# Designing a minibinder against a heavy metal-binding domain protein

The target is a heavy metal-binding domain-containing protein from Acidithiobacillus thiooxidans, possibly a single domain of it. Its binding site combines a helix face with a neighboring strand.

Target sequence: MQAIGVETSTADIDPGFITRVISVLNKNVYGDQDQELQMSHTLLQLQQKAAEEGAECITGIRFMVVPSHDHPGVMLMAAYGTISLH

Starting 64-residue binder: MEIVLTMDINFKTGDIKLEIKEKNSDERFKAEVKTPKEDIERKAEEVLVELYREFREREAEEEQ

Predicted complex (target, then binder):
Amino acid sequence: MQAIGVETSTADIDPGFITRVISVLNKNVYGDQDQELQMSHTLLQLQQKAAEEGAECITGIRFMVVPSHDHPGVMLMAAYGTISLH
Amino acid sequence: MEIVLTMDINFKTGDIKLEIKEKNSDERFKAEVKTPKEDIERKAEEVLVELYREFREREAEEEQ
């Protein structure tokens, strides 16, 4: 007597845990504001994006500086993190 | 001088964790805060600003 269906059902029952990386790009020019204010504004955008996607948490939040596509020679602040949708 | 900042936010529990360190240093500035769910976005921003300011002030003192 084998319980093959039970093991398959158990494996199929736990597919709901999803993680993925999200990112945002702050439209304010890097260096125009105090660094902590710029980080705070960028963090707010990242949190709002996480909330729009229904995230339970966001981990490993990092900040970085990237070049602007629209304005050569201008740098922008970006943030990214890993969201969990469990 | 290069800084590593790591932050975790749990929207369900209201837990916020933040750590700041220099890349080449074992010294870390940490904060762990729990806040009501309705305040978590504002509190996360507040914790970030406050701990980052403390870190910069500590660095300025050490350079003297």

The binder's first strand and the following loop form backbone hydrogen bonds with target E56, I58, G60 and I61, while its helix lies along target residues from Q35 to Q47. All structures and outcomes here are computed predictions rather than measurements. Each mutant is made from, and compared with, the working design, meaning the best binder so far. Every change is to the binder.

## E41→D and E45→D

Binder E41 touches target Q47 and shares a backbone hydrogen bond with it, while binder E45 rests against target L44. Is shortening both to aspartate neutral for binding?

No, it is predicted to be detrimental. D41 trades Q47 for L44, D45 hydrogen-bonds to target S40, and binder Y52 loses target Q35. The shorter side chains may make the helix sit less favorably.

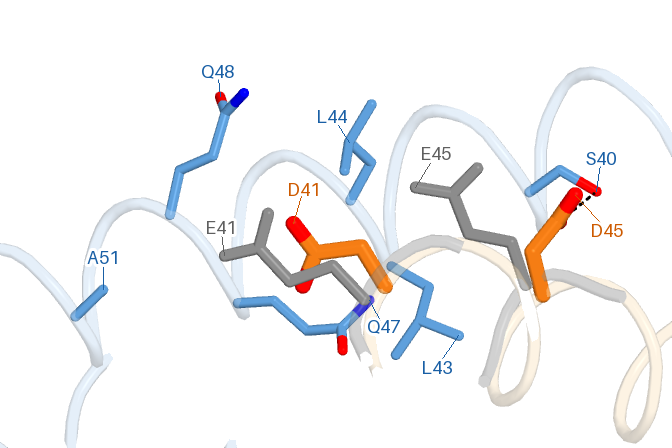
E41→D and E45→D near target S40, L44 and Q47, with old side chains gray, new ones orange and target residues blue. The close-ups each come from a single predicted structure, whose polar contacts are dashed; only those that persist from model to model count as bonds in the text.

## F11→L and Y52→M

Binder F11, in the loop, nestles among target Q47, A50, E56, C57 and I58. On the binder helix, Y52 meets target E36 and M39 and hydrogen-bonds to Q35. What is the binding outcome of replacing both rings?

A predicted reduction. L11 keeps its backbone bond but touches only target A55 and E56, and M52 loses Q35. Binder R53 also loses its salt bridge to E36. Either ring, or both, probably covers surface that the replacement cannot.

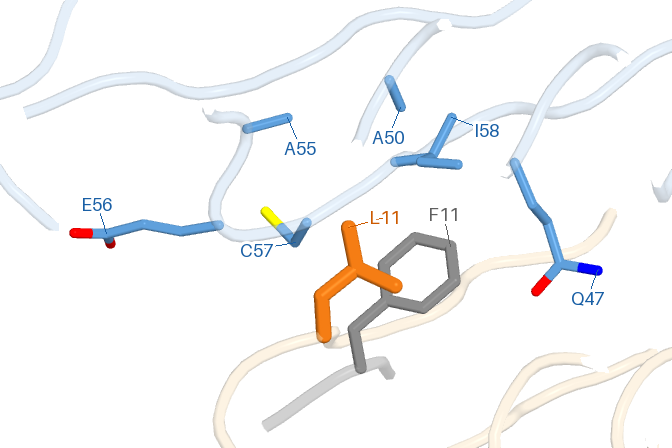
F11→L beside target Q47, A50, A55, E56 and I58.

## T6→N and I9→T

On the binder's first strand, T6 only grazes target G60, I61 and R62, whereas I9 lies against target Q47 and I61 and pairs with the I58 backbone. Can a mutant with asparagine and threonine here out-bind the working design?

No, it is predicted to fall far short. No reliable bound arrangement emerges, so new contacts are unknown. A smaller, more polar residue at 9 plausibly spoils the hydrophobic fit, though the changes are not separated.

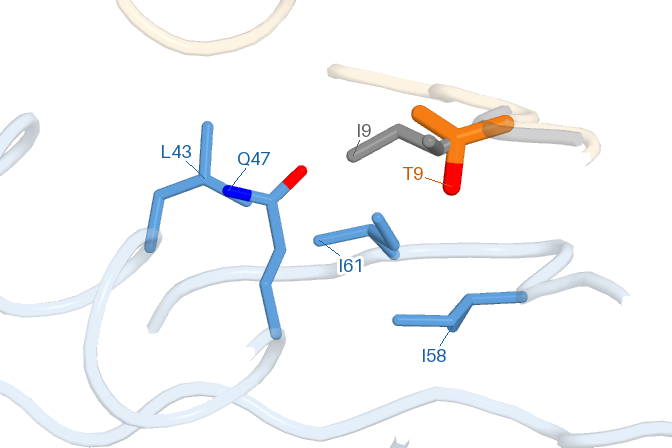
I9→T with target L43, Q47, I58 and I61.

## D8→S and E45→W

Binder D8 touches target T59 and hydrogen-bonds to the G60 backbone, and binder E45 meets target L44. Judge the mutant carrying serine and tryptophan: does binding drop?

Yes, predicted binding drops sharply, and the binder cannot be placed with confidence. Serine may fail to reach G60, or tryptophan may crowd the facing helix.

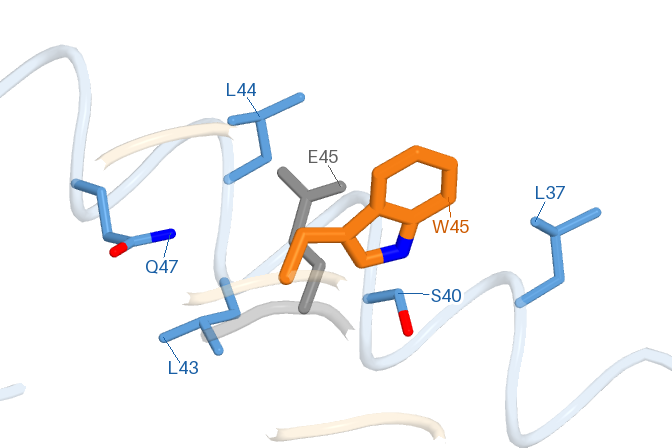
E45→W with target S40, L43 and L44.

## F11→Y and L48→F

Binder F11 sits between the target's helix and strand, and binder L48 meets the target's hydrophobic M39, L43 and F63. Is enlarging both neutral for binding?

No, it is modelled as detrimental. Y11 gains a hydrogen bond to target Q47 but loses target A50, and F48 loses L43. The original shapes appear to fit better, with the new bond too little to compensate.

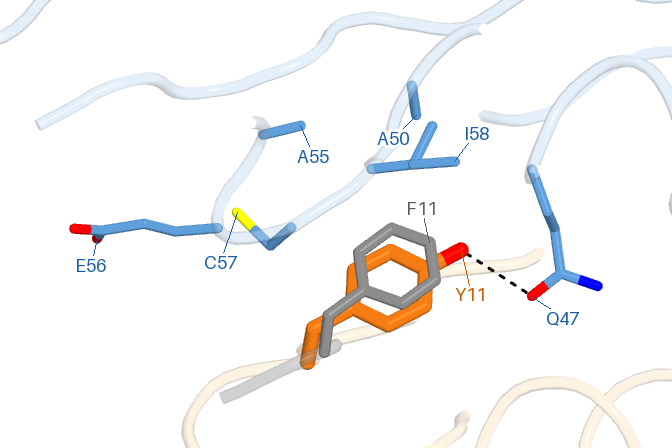
F11→Y among target Q47, A50, E56, C57 and I58.

## E41→R and V49→A

On the binder helix, E41 contacts target Q47 and V49 contacts target E36. What is the binding outcome of substituting arginine and alanine?

A computed reduction. R41 preserves the Q47 contacts, while A49 only brushes target E36 and S40. The lost valine contact is a likely cause, although the charge reversal could also matter.

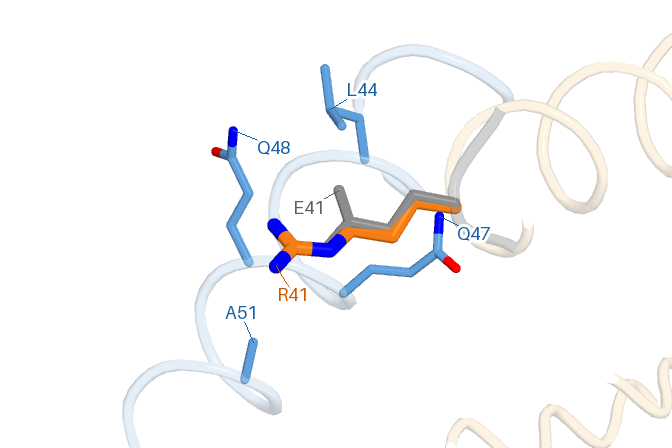
E41→R near target L44, Q47 and Q48.

## E45→Q and Y52→W

Binder E45 leans on target L44, and binder Y52 spans target Q35, E36 and M39. Can the glutamine and tryptophan mutant out-bind the working design?

Yes, in the prediction it can, and both changes carry forward. Q45 adds target S40, and binder E41 now also reaches L44. W52 gives up E36 but keeps M39 and the hydrogen bond to Q35. A neutral amide may suit the surface beside a leucine, and the broad indole may cover M39 better, but neither change can take sole credit.

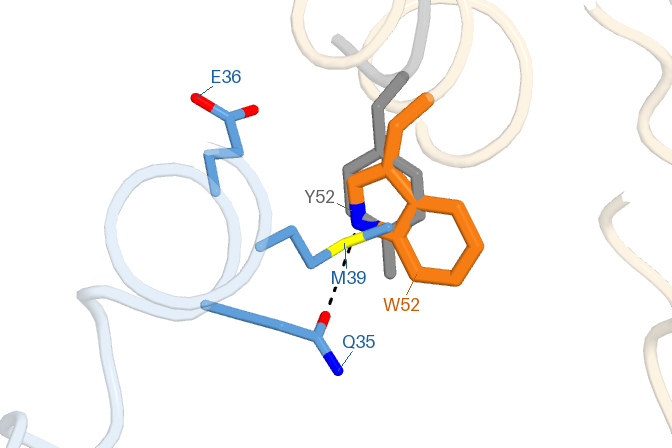
Y52→W beside target Q35, E36 and M39.

## I9→V and F11→D

Binder I9 contacts target Q47 and I61, and binder F11 fills the adjoining space by target A50 and I58. With valine and aspartate in their places, does binding drop?

Yes, the predicted drop is large, leaving no dependable model of the complex. Aspartate probably does harm by removing the ring and bringing negative charge near target E56. Trimming I9 may add to the loss.

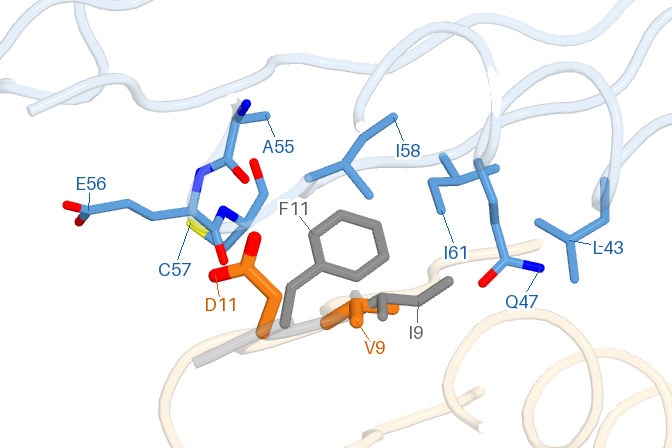
F11→D and I9→V laid onto the earlier design's pose, with target Q47, E56, I58 and I61.

## T6→N and E41→I

Binder T6 now touches target G60, and binder E41 contacts target L44 and Q47. Is switching to asparagine and isoleucine neutral for binding?

No, it is predicted to be beneficial, and both join the working design. N6 hydrogen-bonds to target R62. I41 leaves L44 but retains Q47, backbone bond included, and binder Q45 gains a hydrogen bond to the target S40 backbone. These added bonds may explain the gain. The result also suggests that I9→T caused the earlier loss when paired with T6→N.

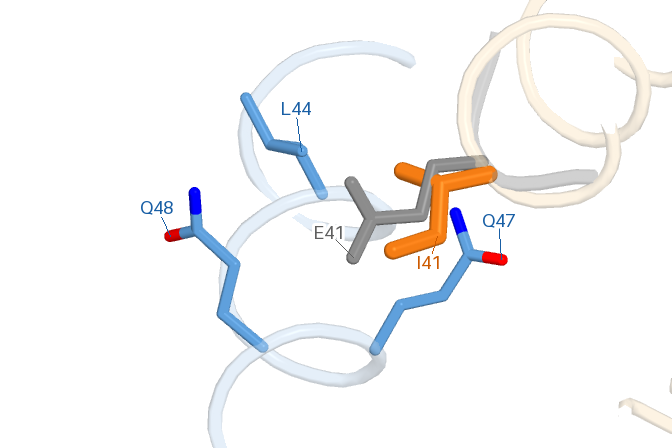
E41→I beside target L44, Q47 and Q48.

## L5→P and D26→P

Binder L5, on the first strand, touches target F63 and has a backbone hydrogen bond with target R62. Binder D26 lies in a loop off the interface. What do prolines at both positions do to binding?

They reduce predicted binding. P5 still meets F63, but both it and binder N6 lose their bonds to R62. Proline lacks a backbone NH and restricts the chain's shape, so it probably distorts the strand.

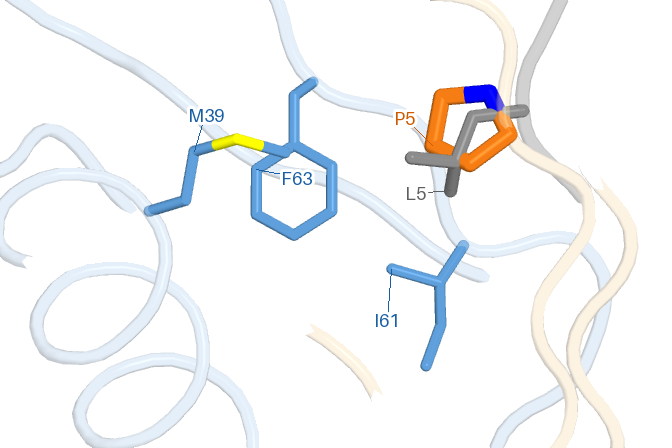
L5→P near target M39, I61 and F63.

## V4→L and I20→M

Binder V4 and I20, on the first and second strands, make no lasting contact with the target. Can the leucine and methionine mutant out-bind the working design?

No, it is predicted to fall short. Neither new residue engages the target, yet binder W52 no longer rests against target Q35. Altered packing within the binder may be reaching the interface indirectly.

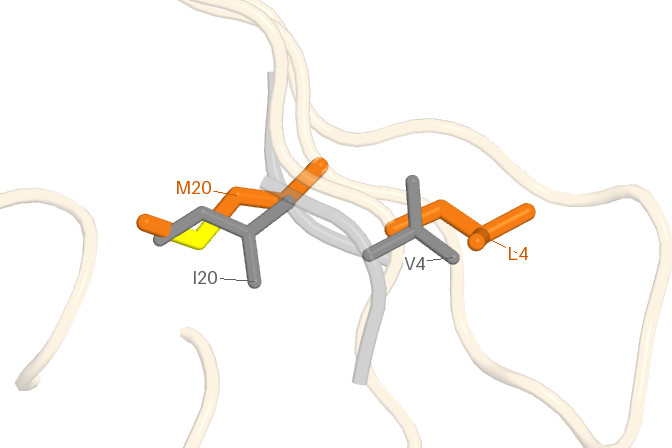
V4→L and I20→M, with no target residue close enough to draw.

## M1→S and R56→K

Binder M1 has no persistent target partner, while R56, on the binder helix, now hydrogen-bonds to target Q35. Judge the serine and lysine mutant: does binding drop?

No, predicted binding climbs, and this becomes the working design. Neither S1 nor K56 holds a contact with the target, so the contacts do not explain the gain.

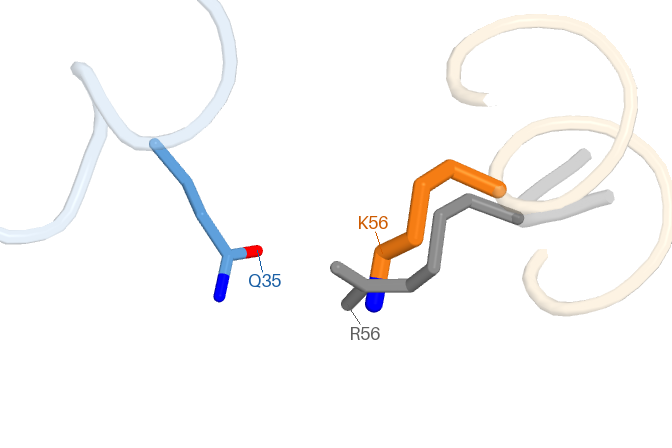
R56→K near target Q35.

## L5→P and E54→R

Binder L5 rests against target F63, and E54, on the binder helix, is outside the interface. Is introducing proline and arginine neutral for binding?

No, it is computed to be detrimental. P5 keeps F63, and R54 finds no regular partner. Both mutants containing P5 lose ground, which points toward a backbone cost of proline, though it is never tested alone.

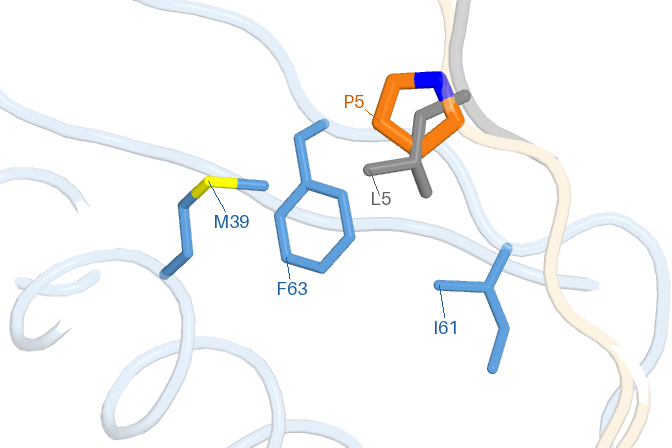
L5→P with target M39, I61 and F63.

## D8→T and I40→N

Binder D8 contacts target T59 and bonds to the G60 backbone, while I40, on the binder helix, just skims target Q47. What is the binding outcome of threonine and asparagine here?

A large predicted reduction. T8 keeps T59 but loses the G60 bond. Binder F11 also loses Q47, and binder Q45 loses its bond to the target S40 backbone. Together with D8→S, this suggests that a small hydroxyl side chain cannot replace aspartate, although polar N40 could also unsettle the binder's core.

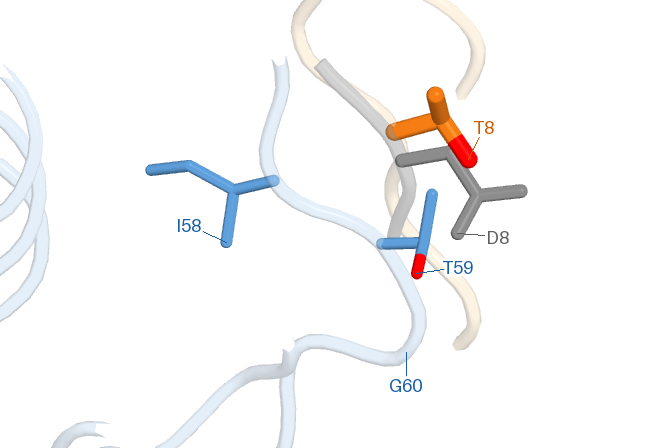
D8→T beside target I58, T59 and G60.

## E2→R and E62→D

Binder E2 and E62 lie near opposite ends of the chain, neither engaging the target. Can the arginine and aspartate mutant out-bind the working design?

No, it roughly ties in the prediction and is not kept. The new residues also stay off the interface, which is probably why even a charge reversal matters little.

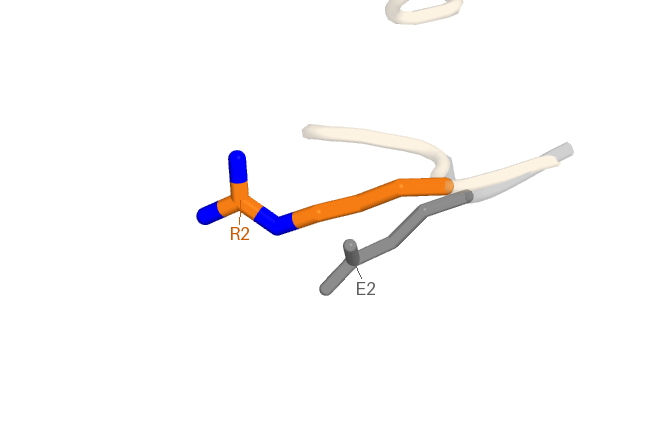
E2→R, with no target residue near enough to show.

## N10→Q and V49→A

Binder N10, on the first strand, touches target C57, and binder V49 touches target E36. Judge the glutamine and alanine mutant: does binding drop?

Yes, modelled binding drops. Q10 keeps C57, but A49 scarcely reaches E36. Binder K12 exchanges its backbone bond with target E56 for a salt bridge, while binder F11 loses target Q47 and binder Q45 loses a bond to target S40. Alanine at 49 is again suspect, but the disturbed loop may share the blame.

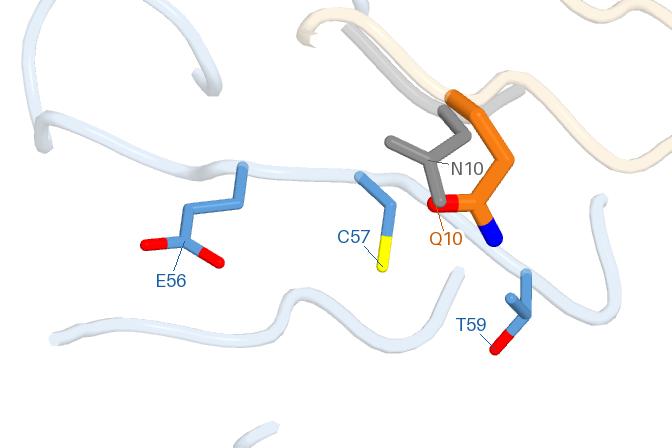
N10→Q near target E56, C57 and T59.

## L5→N and L48→N

Binder L5 and L48 converge on target F63, with L48 also meeting target M39 and L43. Is replacing both with asparagine neutral for binding?

No, it is predicted to be severely detrimental, and no trustworthy binding geometry remains. Asparagine is near leucine in size, but its amide likely finds few hydrogen-bond partners on this hydrophobic patch.

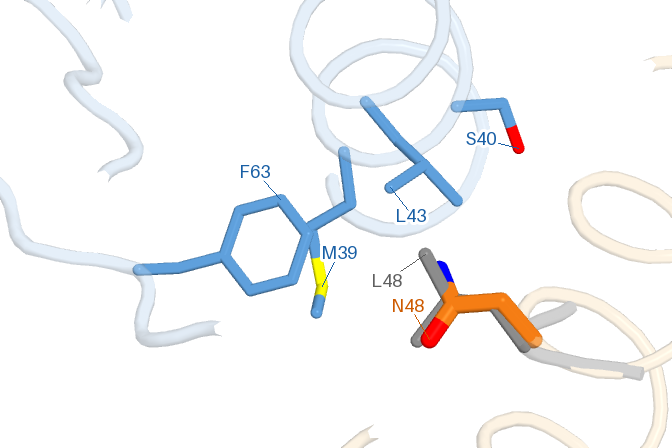
L48→N with target M39, S40, L43 and F63.

## D26→P and I41→F

Binder D26 is off the interface, and binder I41 contacts target Q47. What is the binding outcome of proline and phenylalanine at these positions?

No meaningful predicted shift, so the working design stands. P26 stays uninvolved. F41 keeps Q47 and adds target L44 and Q48, but binder Q45 now touches target S40 without hydrogen-bonding to it. The gains and losses may cancel.

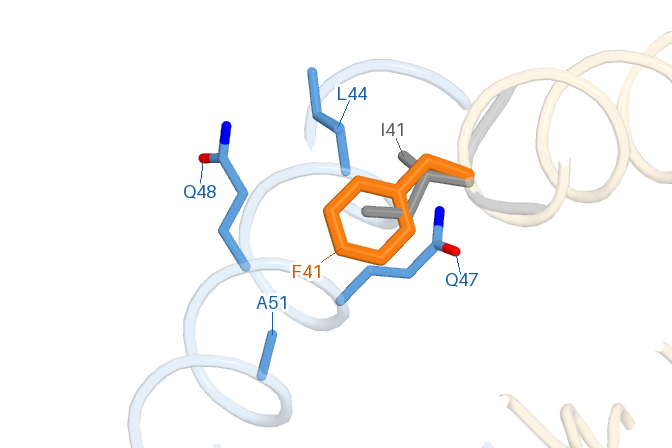
I41→F near target L44, Q47 and Q48, with the old binder laid onto the new pose.

## K17→R and E62→D

Binder K17, on the second strand, and binder E62 have no consistent target contacts. Can a mutant with these charge-preserving changes out-bind the working design?

No, predicted binding is about level, and the changes are dropped. Neither new residue engages the target. Binder K12 gains a salt bridge to target E56, apparently with little net benefit.

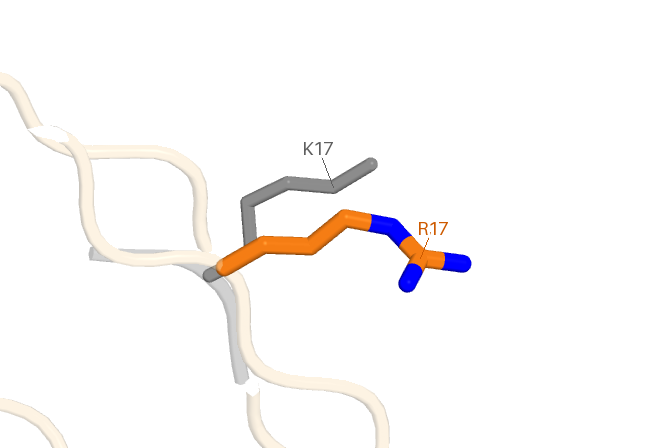
K17→R, with no target residue within drawing range.

## What the target wants from a binder

The best design carries M1→S, T6→N, E41→I, E45→Q, Y52→W and R56→K. It is predicted to bind far better than the start, with a confidently modelled interface.

Final sequence: SEIVLNMDINFKTGDIKLEIKEKNSDERFKAEVKTPKEDIIRKAQEVLVELWREFKEREAEEEQ

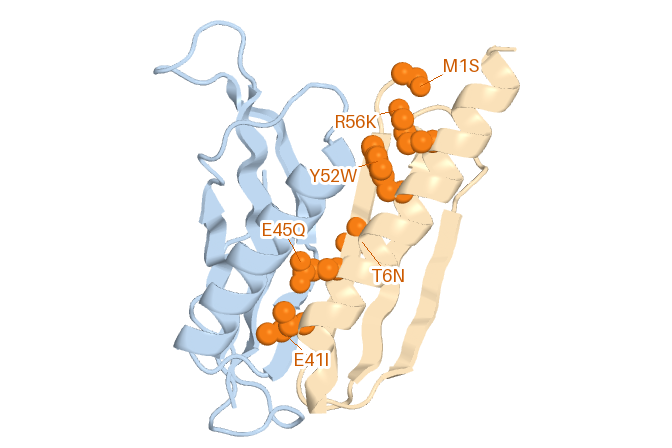
The final complex, with the target pale blue, the binder pale orange and side chains that differ from the start as orange spheres.

The predictions favor a binder strand and loop that pair with the target backbone from E56 to I61. Along them, hydrophobic side chains carry the interface: binder L5 against target F63, M7 against target L43 and I61, I9 against target Q47 and I61, and F11 between target A50 and I58. Aspartate at binder position 8 adds a hydrogen bond to target G60.

On the binder helix, they favor leucine at 48 for the patch of target M39, L43 and F63, glutamine at 45 to hydrogen-bond with target S40, and tryptophan at 52 over target Q35 and M39. Binder V49 and R53 meet target E36, the arginine through a salt bridge. Position 41 accepts isoleucine or phenylalanine beside target Q47.

The predictions disfavor proline in the pairing strand, polar replacements at binder positions 5, 9, 11 and 48, serine or threonine at 8, and alanine at 49. Because every change comes paired with another, these single-position preferences remain inferences.